Engineer: The target is UPF0125 protein F4219_06165, from a Gammaproteobacteria bacterium: MRVNVVYAVVGQAWEVDLECPTGTRVIEAVELALEENEFKEVELKGEETFAVWNEVVRRSHVLQDGDRLEILRDLVVSPMERRRMYAKLNKPDPD

The starting antibody Fv is: VH: QVQLQQSGPELVRPGASVKMSCKASGYNITIYSMHWVKQRPGQALEWIGMIDTDDDGETLNQKFRGKATLNVDKSSNTAYMQLSSLTSEDSAVYYCARTRSLRFYWGQGTTLTVSS VL: DIQMTQSPASLSASVGETVTITCRASENIANFLTWYQQKQGKSPQLLVYNGNKLAEGVPSRFSGSGSGTQFSLKINSLQPEDFGGYFCQHNAIQGYTFGGGTKLEVK

Backbone model:
């Protein structure tokens, strides 16, 4: 199973292609991506948002072949976009 | 640098519950998943489960559903595991472990003795 | 669930010998396999990750090999400190399972 992983902050992004077992979850793919040379400068801060094809997901979300996983930090979004993101996860807006 | 410090030994009676802790230092506990592992004397390691810090979600081995409950306190950088309805089969060493790239970095273990 | 079959369960050897421990996965796990050493009364210590990569500080007499469903840990020229427990672990899909373990004892 192939998965593309992107880590993005304001003004900077890193990207890697992974080969994963079928049924790999987001959290597992993130950990695997952190071992790649492309991610050698990446350090998780614990405030990241995870999305698959622009849809916000939980780290327990099961990936499919060809998925694009985005790890997003410190990105500015409108209050409406933020509510929309958390509503899709059935999770309260933190502020 | 990175250390996992587990709570001390526990001696409890059958039917009781126990809560053990795993304090992380050298990193923010919410960045990586925290795992718990059981080892009975002379026996193999058993994976109990993990806690995902995204929504305090836990994933448990089916064997430990209803037995173990996992939590994280972000403010103290500490993970917790509660074991309920204790029996002699729960007497074991319990490890916390953080993952990085699917590798476990282990705490020193907490010995639980359930004495009739 | 992916089952890990580790063999042998116990092994007697002398200092200076070469030994091999194996793990077999019930499904293809690519290279998602880790080896640990555990001495009596102590927590496990990382030896080999991703099937064949040596952890920092681990002596070069340790080596891992294999991929897919068949994996081996080889210890060349055993030293006195190498006796103890050894476990494999897979790190994929719906949990983490350990091999049954191998007790390496001095003859």
């Amino acid at each position: 199973m192939r998965v593309n992983v992107v880590y993005a902050v304001v003004g900077q992004a890193w990207e890697v292609d992974l080969e994963c077992p079928t049924g790999t979850r987001v959290i597992e793919a993130v950990e695997l991506a952190l071992e790649e040379n492309e991610f050698k400068e990446v350090e998780l801060k614990g405030e990241e948002t995870f999305a698959v094809w622009n849809e916000v997901v939980r780290r327990s979300h099961v990936l499919q072949d060809g998925d694009r996983l985005e790890i997003l930090r410190d990105l500015v979004v409108s209050p409406m976009e933020r509510r929309r993101m958390y509503a899709k996860l059935n999770k309260p807006d933190p502020d | 640098q990175v250390q996992l410090q587990q709570s001390g030994p526990e001696l409890v009676r059958p039917g009781a519950s126990v809560k053990m802790s795993c304090k992380a230092s050298g990193y923010n506990i919410t960045i990586y998943s925290m795992h718990w592992v059981k080892q009975r004397p002379g026996q193999a390691l058993e994976w109990i489960g993990m806690i995902d810090t995204d929504d305090d979600g836990e994933t448990l081995n089916q064997k430990f559903r209803g037995k173990a409950t996992l939590n994280v306190d972000k403010s103290s950088n500490t993970a917790y595991m509660q074991l309920s309805s204790l029996t002699s089969e729960d007497s074991a060493v319990y490890y916390c472990a953080r993952t990085r790239s699917l590798r476990f970095y282990w705490g020193q273990g907490t010995t639980l003795t359930v004495s009739s | 669930d992916i089952q890990m079959t580790q063999s042998p369960a116990s092994l007697s050897a002398s200092v200076g010998e070469t030994v091999t421990i194996t793990c077999r996965a019930s499904e293809n796990i690519a290279n998602f396999l880790t080896w640990y050493q555990q001495k009596q009364g102590k927590s496990p210590q990382l030896l080999v990750y991703n099937g064949n990569k040596l952890a920092e500080g681990v002596p070069s007499r340790f080596s891992g090999s294999g991929s897919g469903t068949q994996f081996s840990l080889k210890i060349n020229s055993l030293q006195p400190e190498d006796f103890g427990g050894y476990f494999c672990q897979h790190n994929a899909i719906q949990g983490y399972t350990f091999g049954g373990g191998t007790k390496l004892e001095v003859k």

Where does it sit?

Analyst: It covers the target's E19 to R25 stretch, helical residues I27, E28, E31, L32 and E35, and a loop carrying R58, R59 and S60. All structures and binding outcomes here are computed predictions, not measurements. Numbering is sequential along each chain; HC and LC mark the antibody's heavy and light chains, and unmarked residues are the target's.

Engineer: What does HC D55->E do?

Analyst: Predicted binding is about unchanged. The longer CDR-H2 acid still rests against R58, adding a salt bridge there and a hydrogen bond to the R59 backbone. These bring no clear gain, so the start remains the running best.

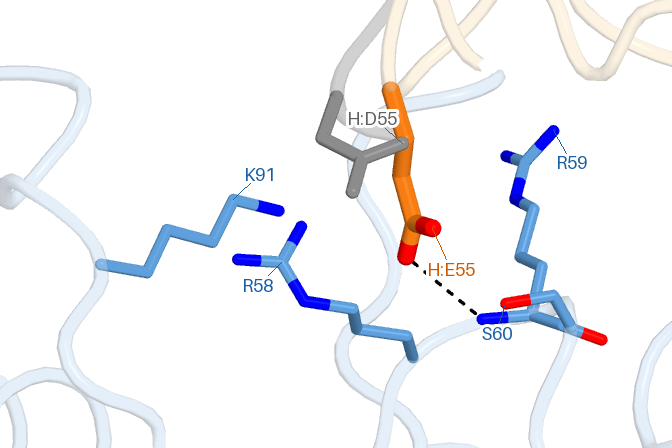
HC D55->E near R58, R59 and S60, with the old side chain gray, the new one orange and target residues blue. The close-ups each come from a single predicted structure, whose polar contacts are dashed; a bond that most other predictions lack is treated as absent in the text.

Engineer: And HC I31->V + LC Y96->A?

Analyst: This variant scores level with the start and is dropped. In CDR-H1, valine gives up isoleucine's contact with L44 and backbone hydrogen bond to R59. In CDR-L3, alanine loses a faint touch on E28. Those contacts appear dispensable here.

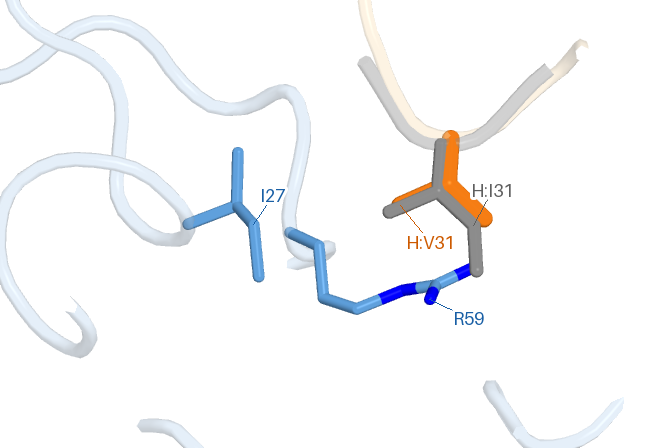
HC I31->V near I27 and R59, with the old binder overlaid on the new pose.

Engineer: How about HC S33->E + HC R103->M?

Analyst: The pair is expected to hurt. HC S33 has no stable contact, while HC R103 in CDR-H3 forms a salt bridge with E35. The variant cannot be placed reliably. Removing a positive charge and adding a negative one near an acidic helix may be responsible.

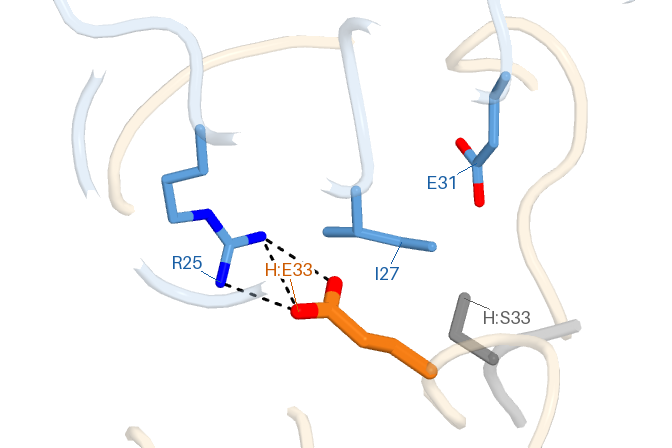
HC S33->E with R25, I27 and E31.

Engineer: What about LC Y49->E?

Analyst: The calculation disfavors it. This framework tyrosine grazes E35, and with glutamate the binding pose becomes uncertain. Repulsion between the two acids is a plausible cause.

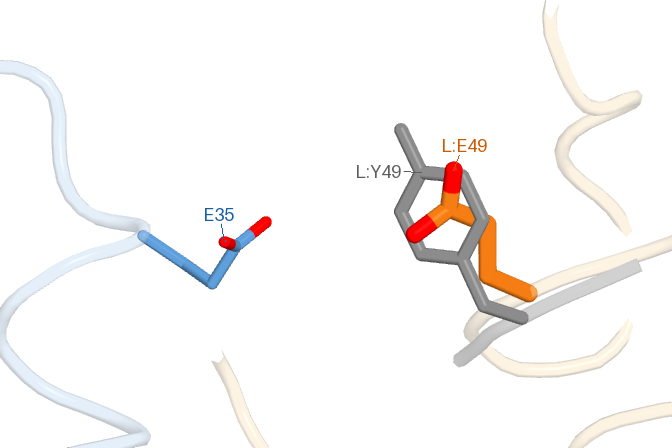
LC Y49->E beside E35, with the variant overlaid on the earlier pose.

Engineer: And HC N28->Y + HC S33->W?

Analyst: That is a poorer predicted binder. Originally, HC N28 brushes K45 and HC S33 holds nothing steadily. No dependable pose emerges with the two aromatics, so crowding around CDR-H1 is only a guess.

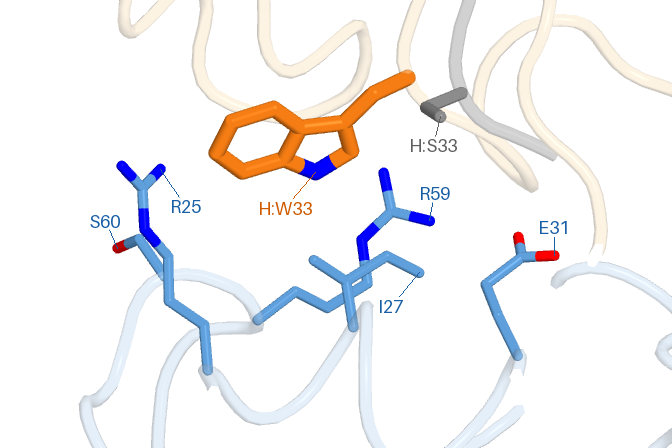
HC S33->W with R25, I27, E31, R59 and S60.

Engineer: What happens with HC I31->M + HC L102->F?

Analyst: It is predicted to improve binding and becomes the running best. In CDR-H3, leucine lies against E28 and L32; phenylalanine keeps both and also reaches P21 and T24. Methionine loses the L44 contact and the backbone bond to R59. The broad ring plausibly supplies the gain by bridging loop and helix, though the two mutations are not separated.

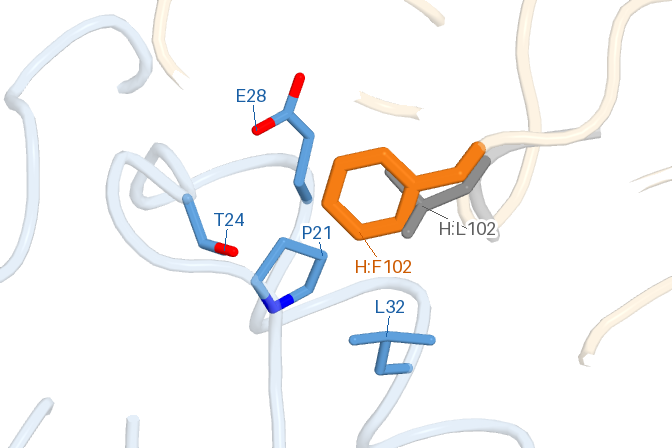
HC L102->F among P21, T24, E28 and L32, with the old binder overlaid on the new pose.

Engineer: From there, HC D54->Y + HC D55->L?

Analyst: It scores below the running best. Tyrosine preserves the packing against R59. In the running best, however, HC D55 makes a salt bridge with R58 and a hydrogen bond to S60, and leucine's nonpolar side chain can supply neither.

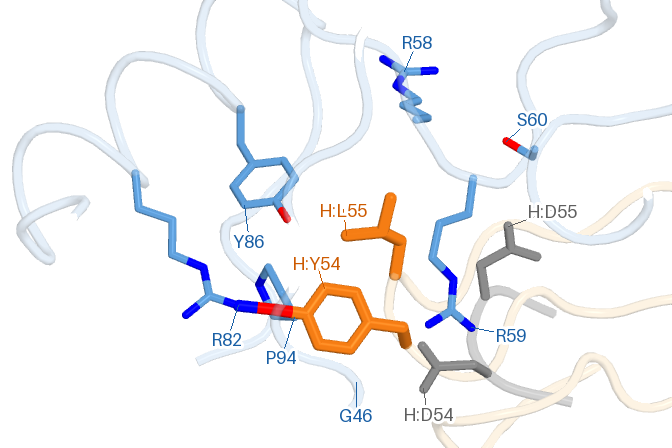
HC D54->Y + HC D55->L near R58, R59 and S60.

Engineer: And HC D54->Y alone?

Analyst: It makes little predicted difference and is not kept. The ring stays against R59 and also meets E47. This points to the loss of HC D55 as the likely problem in the pair.

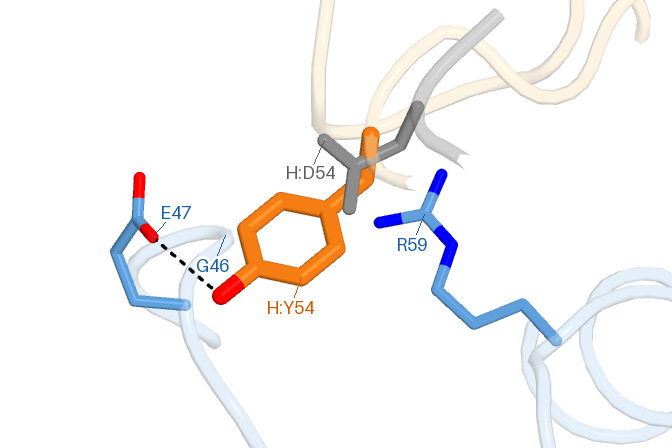
HC D54->Y with G46, E47 and R59.

Engineer: What does HC F102->R do?

Analyst: It is predicted to impair binding severely. The ring's packing on P21, T24, E28 and L32 gives way to an unresolved pose. Despite the nearby acid, this patch seems to suit a nonpolar face better than a flexible, charged chain.

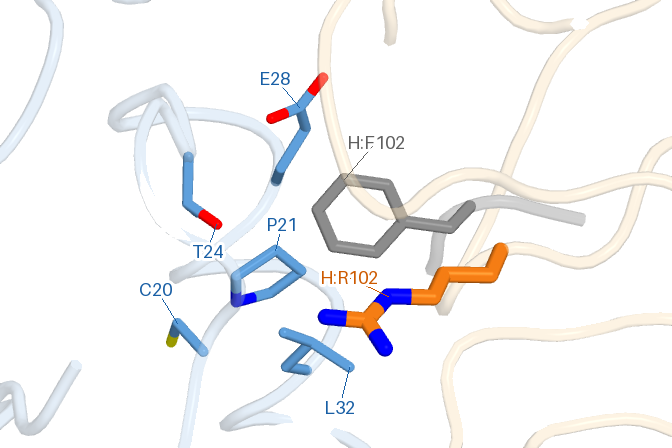
HC F102->R with C20, P21, T24, E28 and L32.

Engineer: How does HC G57->V + HC R100->V fare?

Analyst: The calculation favors it, and both mutations carry forward. HC V57 gives CDR-H2 a contact with S60 that glycine lacks. HC V100 surrenders a salt bridge with E35 and only skims E31 and E35. The new packing may outweigh that loss, but either mutation could be responsible.

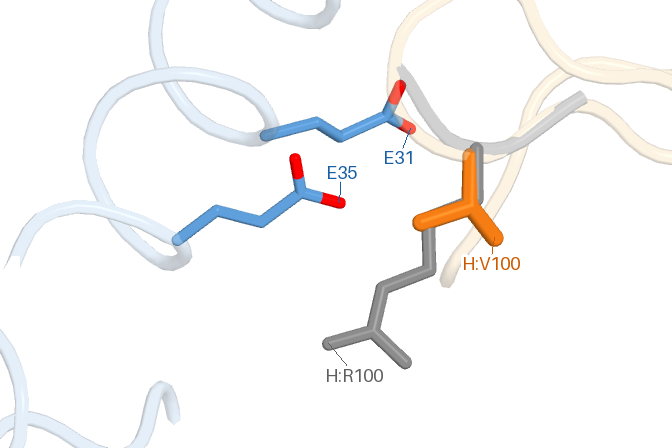
HC R100->V beside E31 and E35.

Engineer: And HC D52->P + LC Y96->H?

Analyst: This is a far poorer predicted binder. Proline removes the HC D52 salt bridge with R59, and histidine loses the hydrogen bond that LC Y96 now makes to E28. HC D55 and HC V57 also lose contacts with S60, suggesting that proline distorts CDR-H2.

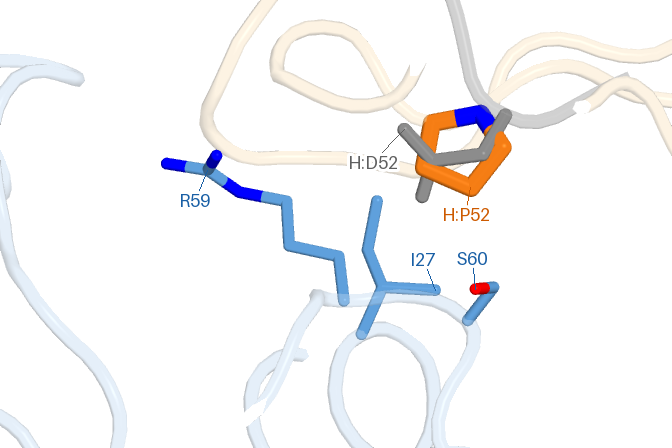
HC D52->P near I27, R59 and S60.

Engineer: What about HC D52->E?

Analyst: It is expected to hurt. Glutamate keeps the R59 salt bridge and adds one with R25, and neighboring acids gain bridges too. Yet HC D55 loses its packing on R58 and hydrogen bonds with R58 and S60. The extra length may spoil the loop's close fit.

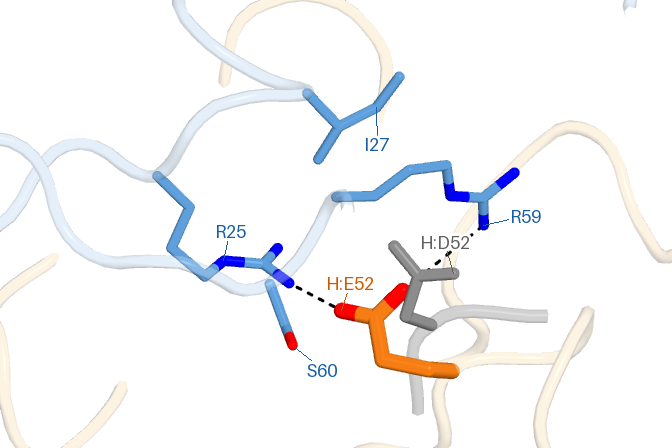
HC D52->E with R25, I27, R59 and S60.

Engineer: And HC F102->I?

Analyst: It scores far below the running best. Where phenylalanine spans from P21 to L32, isoleucine yields no trustworthy pose. Hydrophobicity alone appears insufficient; the ring's reach and flat shape probably matter.

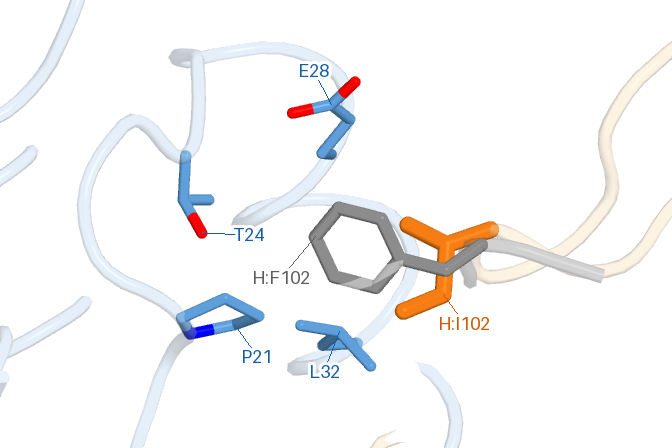
HC F102->I among P21, T24, E28 and L32.

Engineer: What does HC S101->A do?

Analyst: It is expected to help, and it joins the running best. Serine's side-chain hydrogen bonds to E35 and the E31 backbone disappear. Alanine keeps its own backbone bond to E31 and settles against E31 and L32. A methyl group may suit this spot because it is cheaper to bury than a hydroxyl.

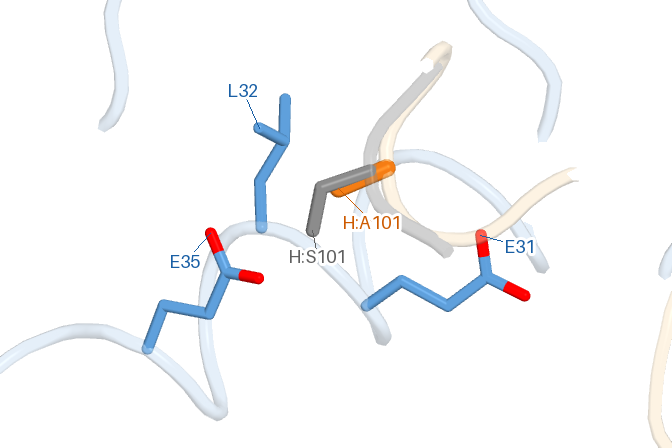
HC S101->A beside E31, L32 and E35.

Engineer: How about HC T53->Q + HC F102->H?

Analyst: The calculation strongly disfavors it. Histidine keeps P21, T24 and E28 and hydrogen-bonds to T24, but loses L32. Glutamine drops a marginal CDR-H2 contact with R59, and HC T59 loses its bond to R25. A smaller, more polar ring may fit poorly, though glutamine could share the blame.

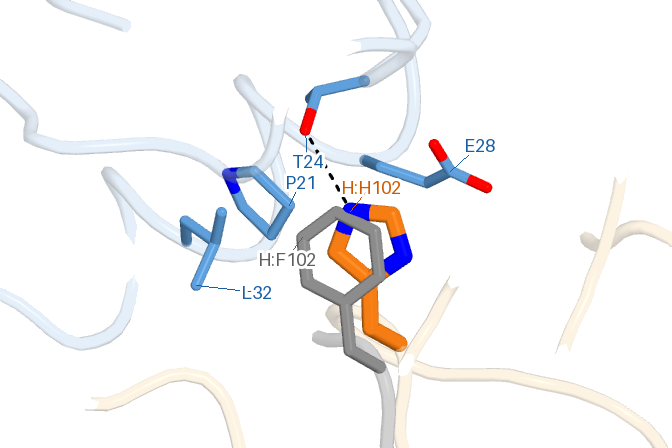
HC F102->H with P21, T24, E28 and L32.

Engineer: And LC G95->P?

Analyst: This variant scores above the running best and replaces it. Neither residue makes steady contact with the target. Nearby, LC A92 gains a backbone-to-backbone hydrogen bond with T22 and LC Q94 bonds to R25, while HC D55 gains a salt bridge with R58. Proline may stiffen CDR-L3 in a useful shape.

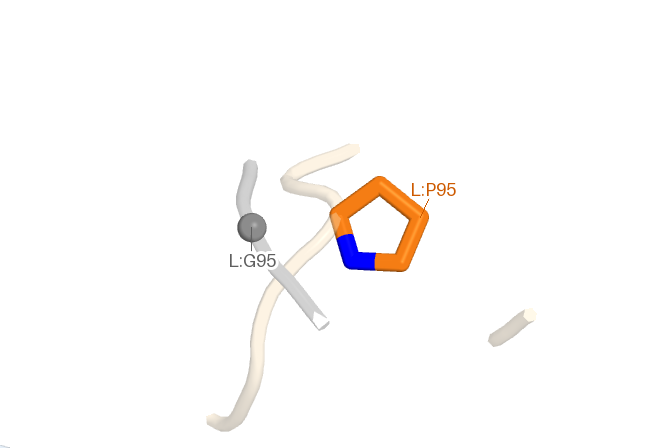
LC G95->P, with no target residue close enough to draw.

Engineer: Which design is best overall?

Analyst: The one carrying HC I31->M + HC G57->V + HC R100->V + HC S101->A + HC L102->F + LC G95->P, a far better predicted binder than the start, with a confidently modelled interface: VH: QVQLQQSGPELVRPGASVKMSCKASGYNITMYSMHWVKQRPGQALEWIGMIDTDDDVETLNQKFRGKATLNVDKSSNTAYMQLSSLTSEDSAVYYCARTVAFRFYWGQGTTLTVSS VL: DIQMTQSPASLSASVGETVTITCRASENIANFLTWYQQKQGKSPQLLVYNGNKLAEGVPSRFSGSGSGTQFSLKINSLQPEDFGGYFCQHNAIQPYTFGGGTKLEVK

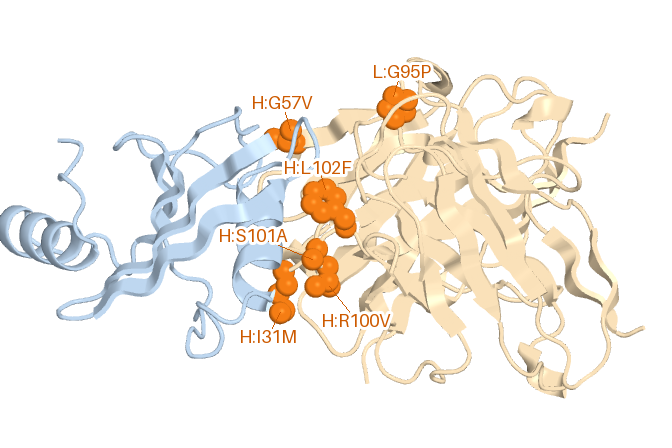
The final complex, with the target pale blue, the binder pale orange and side chains changed from the start as orange spheres.

Engineer: So what does this target want from a binder?

Analyst: The predictions favor a nonpolar aromatic ring at HC 102, spanning P21, T24, E28 and L32, beside a small nonpolar residue at HC 101, with HC R103 pairing with E35. Against the basic loop, they favor short acids at HC 52 and HC 55 for R59 and R58, with HC V57 resting on S60. On the light chain, LC F32 covers C20 and P21, and proline is favored at LC 95, where its neighbors bond to T22 and R25. HC 31 and HC 54 appear more tolerant.

The predictions argue against arginine, isoleucine and probably histidine at HC 102, a longer acid at HC 52, and an acid at LC 49. Paired mutations also cast doubt on proline at HC 52, leucine at HC 55, and acidic or bulky residues at HC 33. Extra salt bridges alone do not ensure better predicted binding; fit seems to matter more.